# Substitutions in a nanobody against an SprT-like domain

A tryptophan on a β-strand is the landmark of this site on the target, an SprT-like domain-containing protein. Nearby lie acidic loops and a helix bearing histidines and glutamates.

Target sequence: MVLLTKQNLRKLYACFVRLPPFCNYRMPAPHKVTFKVVNDLDTYGWFVNDPPRIEISRLCEDFEKINETLLHEMIHCMLWYNKHKDFDAHGDKFNKYAEIVCNLYGYDKEEF

Starting nanobody: QVQLVESVGGLVQPGDSLRLSCAASGPRFSINIKAWFRQVPGKEREFVSHIFYDGSTKYADSVEGRFTISRDSAKRTVYLQMNTLAPEDTAAYYCAASYSSNINATRPEDYASWGQGTLVTVSS

Backbone model:
């Protein structure tokens, strides 16, 4: 089991930016993104802009949930970095990339 | 999408207190803001209060000092404690959730998910 640490999250991010769909878009370099592990009992993760930060909750109890959550927040990060004003919404642009990610990595669109 | 269910409201007298709750179920991604709005029939929904994921809060001027928003993350529940209720507080109260990172998100358009609403009546 991969330990949920900010160092491991950065390594996973660095891997995912080289994979579809993110390899087709500009993404912040891994060292320019802050990663945090938090103790939230409700929400799996968040993306916060300026400066870019991804937070993942210890509510994520396995590697699959960590990856799913990180990929979810990377869509917000991608949209923000590419100057979409609706980067923090689950609107049409987010849903387009959410569907691609779910299809590629095998996640449930209704839960993603 | 996250589902939101408000507690039963009520009929109260001026000066009374009432506590509303809103329980969330379903997806657990990127919910940055949980809020309360209210609506008087024939008028638009108006902002009452919200709580950001980091715990910071915001209140409409008309309720500040009387209402308190809080949350219990383990129960996935947000609360609105309403003190010193007045007839002008009579409205349908709605719970809402937003993915927005903007702490000034006070318009109904900023919120993606909504409860069905609960009526609070303060007798005149």

All structures and substitution effects here come from computational prediction, and none is measured. Numbering is sequential along each chain and follows no antibody scheme.

Initially, the binder's CDR1 runs along target Tyr44, Gly45 and the landmark Trp46. CDR2 also rests on Trp46, while CDR3 reaches target Asp88 and His90. Each round modifies, and is compared with, the parent sequence: the best design so far.

## Round 1: Y53F

The predicted effect of Y53F, in CDR2, is neutral. Either ring lies against target Trp46 and Val48. Removing the hydroxyl trades a hydrogen bond to target Arg53 for contact with Glu55, suggesting that this bond matters little. The parent sequence stays.

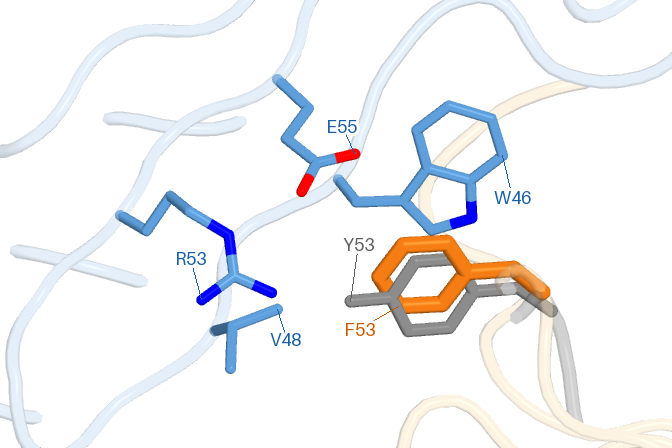
Y53F beside target Trp46, Val48, Arg53 and Glu55, with the old side chain gray, the new one orange and target residues blue. Each close-up shows one of several predicted models, with close polar atoms joined by dashes; the description keeps to bonds found in a majority of the models.

## Round 2: K34S and Y99F

With K34S in CDR1 and Y99F in CDR3, the model finds binding less likely. Binder Lys34 originally forms a salt bridge with target Asp42, and binder Tyr99 touches target His90. The variant cannot be placed reliably and is dropped. Losing the charge pair is a plausible cause, but neither substitution is tested alone.

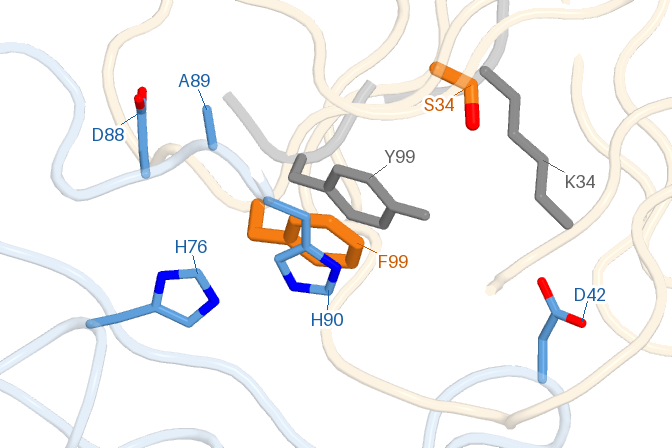
K34S and Y99F with target Asp42, Asp88 and His90.

## Round 3: Y53R

Y53R has a positive predicted effect and enters the parent sequence. The arginine keeps the tyrosine's contact with target Trp46, gives up those with target Val48 and Arg53, and forms a salt bridge with Glu55. Since phenylalanine reaches Glu55 without benefit, the complementary charge probably supplies the gain.

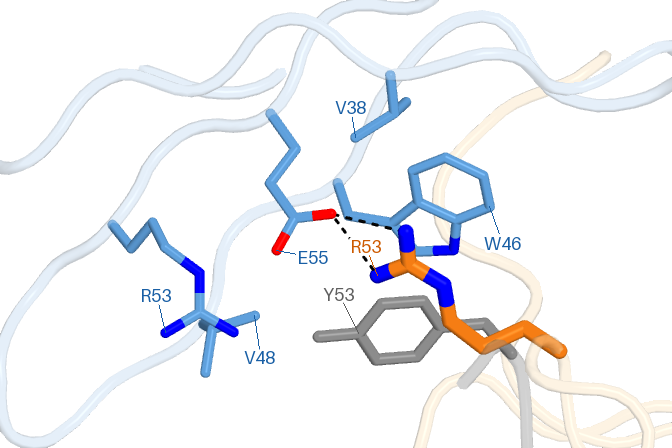
Y53R among target Trp46, Val48, Arg53 and Glu55.

## Round 4: P27A and S30Y

Together, the CDR1 substitutions P27A and S30Y make modelled binding far less likely. In the retained parent sequence, Pro27 touches target Glu111, and Ser30 hydrogen-bonds to target Glu73 and His76. The variant has no dependable pose. Tyrosine may crowd the helix, or losing proline may loosen the loop.

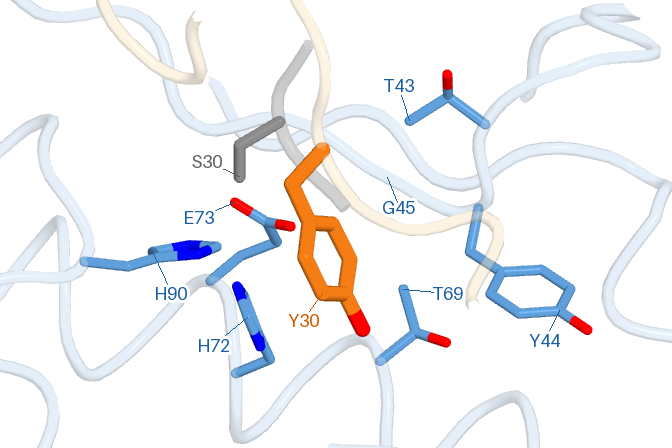
S30Y near target Gly45, His72 and Glu73.

## Round 5: N32F

N32F, in CDR1, makes the nanobody far more likely to bind, by the model, and is carried forward. The asparagine's hydrogen bond to target Trp46 gives way to packing against Trp46 and Val48. This nonpolar strand surface seems better served by a covering ring than by a polar amide.

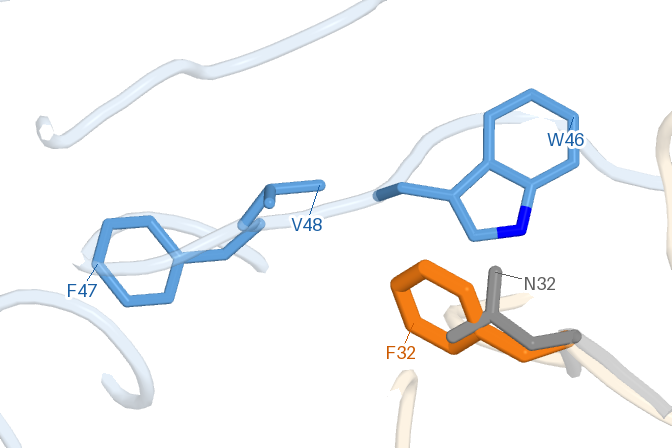
N32F with target Trp46, Phe47 and Val48.

## Round 6: F29S and R53Y

Pairing F29S in CDR1 with the reversion R53Y gives a negative predicted effect, and neither is kept. Binder Phe29 nestles among target Tyr44, Glu68, Thr69, His72 and Phe112, whereas serine reaches only His72. At binder position 53, the salt bridge to target Glu55 becomes a hydrogen bond. Either loss could contribute.

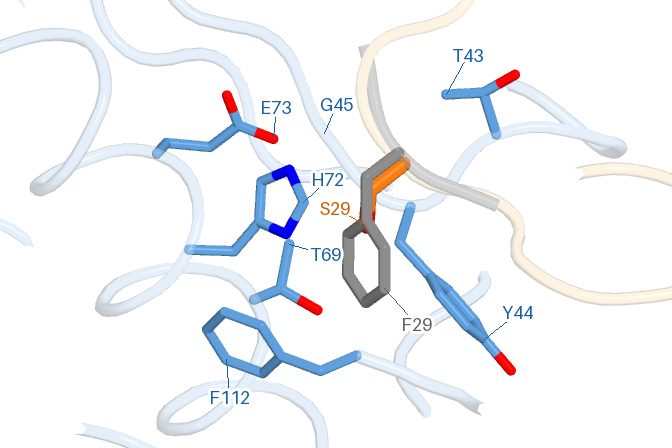
F29S amid target Tyr44, Thr69, His72 and Phe112.

## Round 7: G26Y

The predicted effect of G26Y, in CDR1, is strongly negative, so glycine stays. Gly26 only grazes target Glu111, and the variant's placement is uncertain, so contacts do not explain the result. The loop may need glycine's small size or backbone freedom.

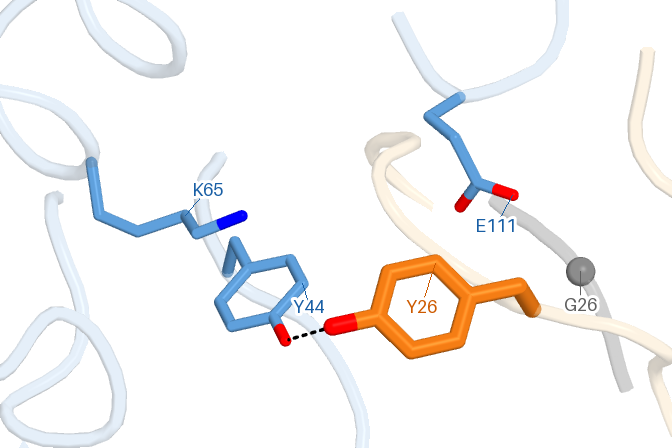
G26Y with target Tyr44, Lys65 and Glu111.

## Round 8: F29H

F29H leaves the modelled likelihood of binding about the same and is not adopted. Histidine preserves the phenylalanine's contacts with target Tyr44, Thr69, His72 and Phe112, though not Glu68. The pocket apparently accepts a more polar flat ring.

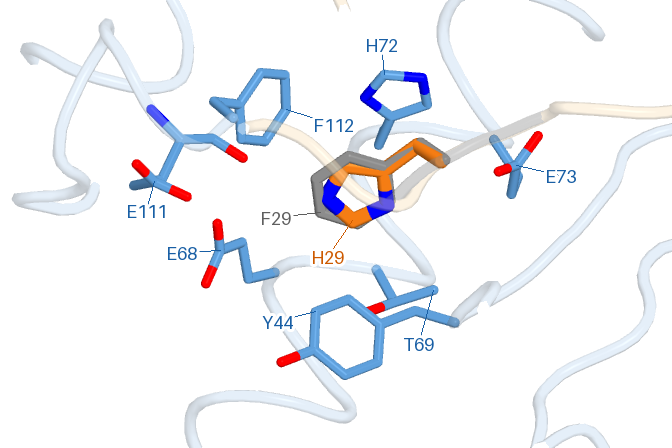
F29H among target Tyr44, Glu68, Thr69, His72 and Phe112.

## Round 9: S100K

By the model, S100K in CDR3 makes binding much less likely. Binder Ser100, which is retained, hydrogen-bonds to target Asp88. Lysine might be expected to pair with that acid, yet no reliable complex emerges. Its long side chain may not fit.

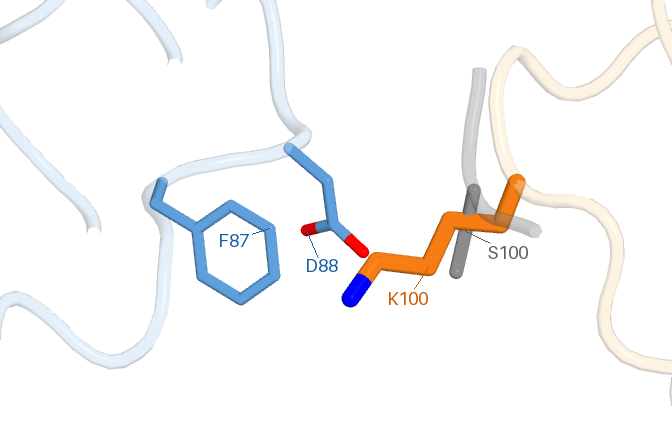
S100K, laid onto the parent sequence's pose, beside target Phe87 and Asp88.

## Round 10: F29I

F29I has a large negative predicted effect and is discarded. Phenylalanine fills the pocket lined by target Tyr44, His72 and Phe112, but the isoleucine variant has no trustworthy pose. Given the tolerance for histidine, ring shape seems more important here than hydrophobicity.

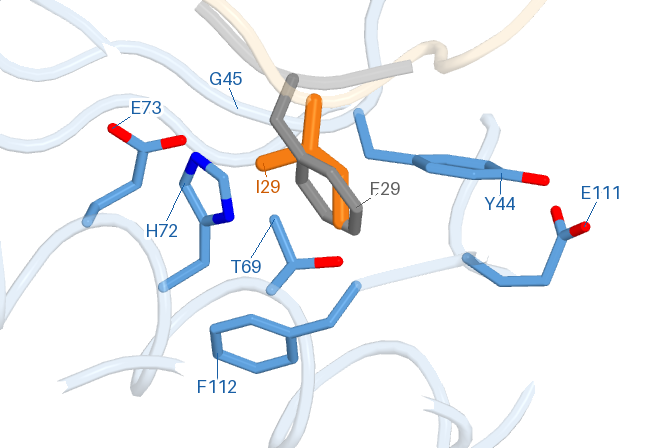
F29I near target Tyr44, Thr69, His72 and Phe112.

## Round 11: F29H and S30H

Carrying F29H and S30H, the nanobody is more likely to bind, by the model, and becomes the parent sequence. His29 occupies the phenylalanine's pocket and hydrogen-bonds to target Thr69. Like serine, His30 bonds to target Gly45 and Glu73. It also packs against target Phe47, Glu73, His76 and Asp88, adding hydrogen bonds to Asp88 and the Phe47 backbone. Because F29H alone is neutral, His30 probably drives the gain, although the histidines may cooperate.

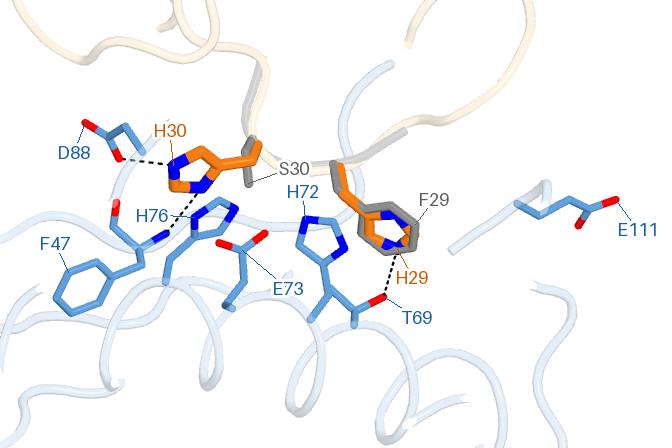
F29H and S30H with target Phe47, Thr69, Glu73, His76 and Asp88.

## Round 12: H29P

For H29P, the predicted effect is strongly negative, and histidine remains. Proline still touches target Tyr44 and His72 but loses Phe112 and Thr69, including the hydrogen bond. It probably underfills the pocket and may also strain the loop's backbone.

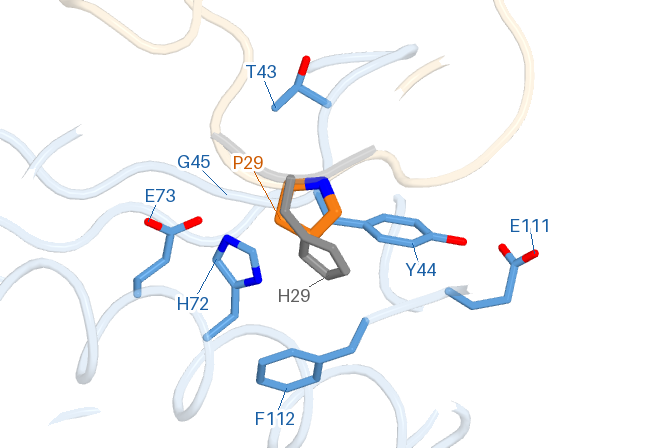
H29P beside target Tyr44, His72 and Phe112.

## Round 13: R28L

R28L, in CDR1, leaves the design far less likely to bind in the model and is set aside. Binder Arg28 forms a salt bridge with target Asp42 and hydrogen-bonds to its backbone. Leucine keeps the contacts with target Tyr44 but merely rests against Asp42, which also loses its salt bridge to binder Arg76. Packing seems a poor replacement for charge pairing at this loop.

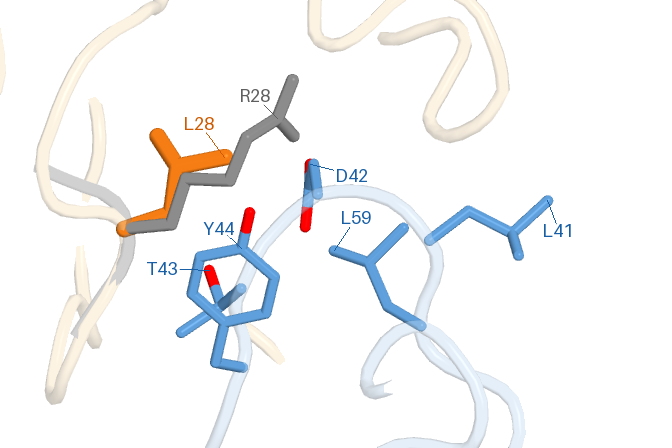
R28L with target Leu41, Asp42 and Tyr44.

## Round 14: I31N and S100K

The combination of I31N in CDR1 and S100K has a large negative predicted effect, so the parent sequence stands. Local contacts explain little: binder position 31 keeps its backbone bond to target Trp46, and position 100 only brushes target Asp88 before and after. Elsewhere, binder His29 and His30 lose hydrogen bonds to target Thr69 and Asp88, respectively. Round 9 makes lysine a suspect, but the role of I31N is unresolved.

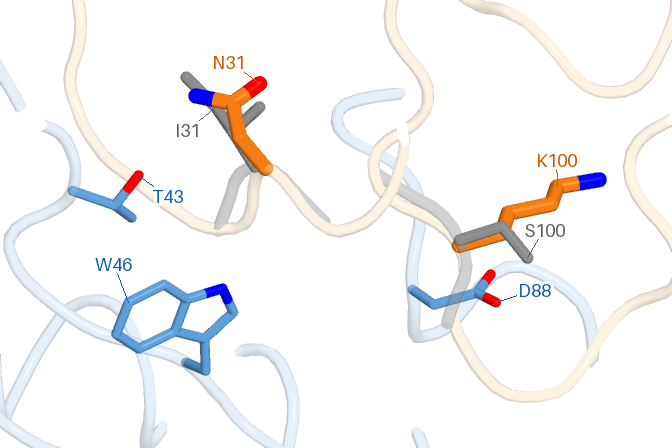
I31N and S100K with target Thr43, Trp46 and Asp88.

## Round 15: R28Y

Modelled binding becomes much less likely with R28Y, which is not kept. Tyrosine hydrogen-bonds to target Asp42 but cannot reproduce the salt bridge. The pose shifts, with binder His29 taking over the backbone bond to target Tyr44 and leaving Thr69 and His72. Arginine may therefore help hold CDR1 in register.

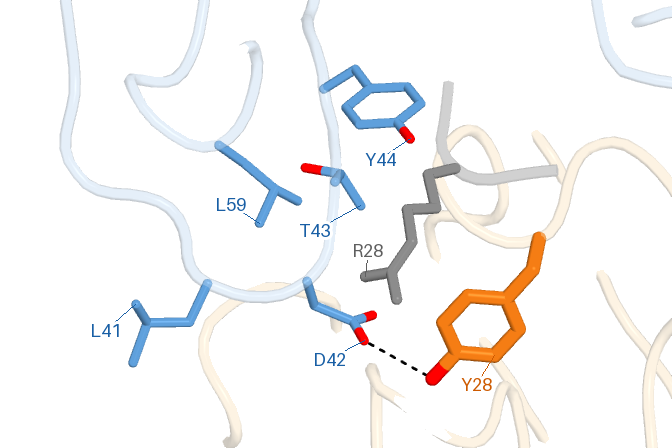
R28Y near target Asp42, Tyr44 and Leu59.

## Round 16: R28G

The predicted effect of R28G is strongly negative, and arginine stays. Of its contacts, only the backbone bond to target Tyr44 survives, and binder His29 loses its hydrogen bond to target Thr69. As with leucine and tyrosine, the missing charge opposite target Asp42 is a likely cause.

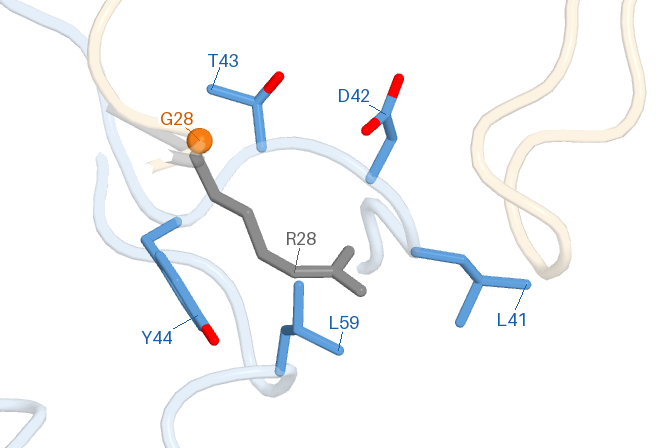
R28G beside target Asp42, Thr43 and Tyr44.

## Round 17: S101D

With S101D in CDR3, the nanobody is about as likely to bind as before, by the model, and the parent sequence is unchanged. Serine at this stage only skims target Asp88, and aspartate skims Val48 and Asp88. Such marginal contact may explain why a like charge is tolerated.

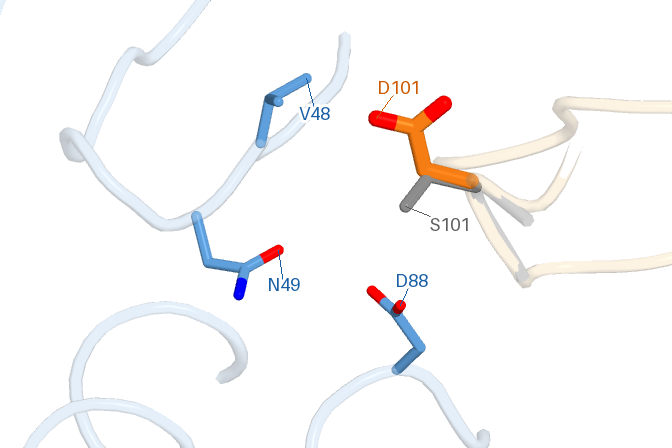
S101D with target Val48, Asn49 and Asp88.

## The final design and what the target favors

The best design is that of round 11, carrying F29H, S30H, N32F and Y53R. By the model it is far more likely to bind than the starting nanobody, and its interface is predicted with confidence.

Final sequence: QVQLVESVGGLVQPGDSLRLSCAASGPRHHIFIKAWFRQVPGKEREFVSHIFRDGSTKYADSVEGRFTISRDSAKRTVYLQMNTLAPEDTAAYYCAASYSSNINATRPEDYASWGQGTLVTVSS

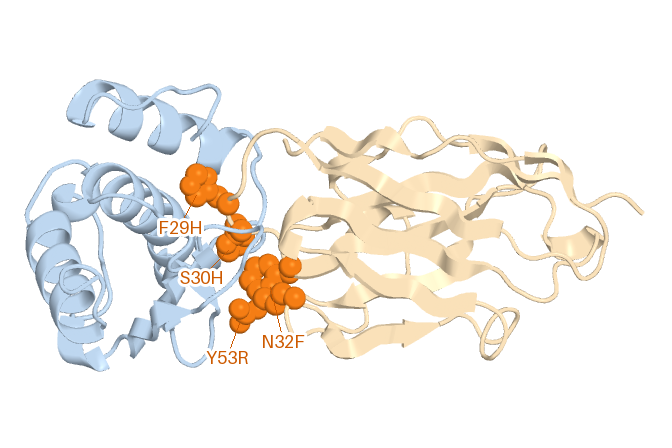
The whole final complex, with the target pale blue, the binder pale orange and side chains that differ from the start as orange spheres.

The predictions favor an interface carried by the binder's CDR1. Position 28 calls for arginine against target Asp42, and position 29 for a flat ring, phenylalanine or histidine, between target Tyr44 and the helix. Alongside binder His29, histidine is favored at position 30, bridging target Glu73 and Asp88. Phenylalanine at binder position 32, covering target Trp46 and Val48, gives the largest predicted gain. In CDR2, arginine is preferred at position 53, opposite target Glu55.

The predictions disfavor uncharged replacements for binder Arg28, isoleucine or proline at 29, tyrosine at 26 and lysine at 100. The pairs K34S/Y99F, P27A/S30Y and F29S/R53Y are also disfavored, though the share of each substitution is unknown.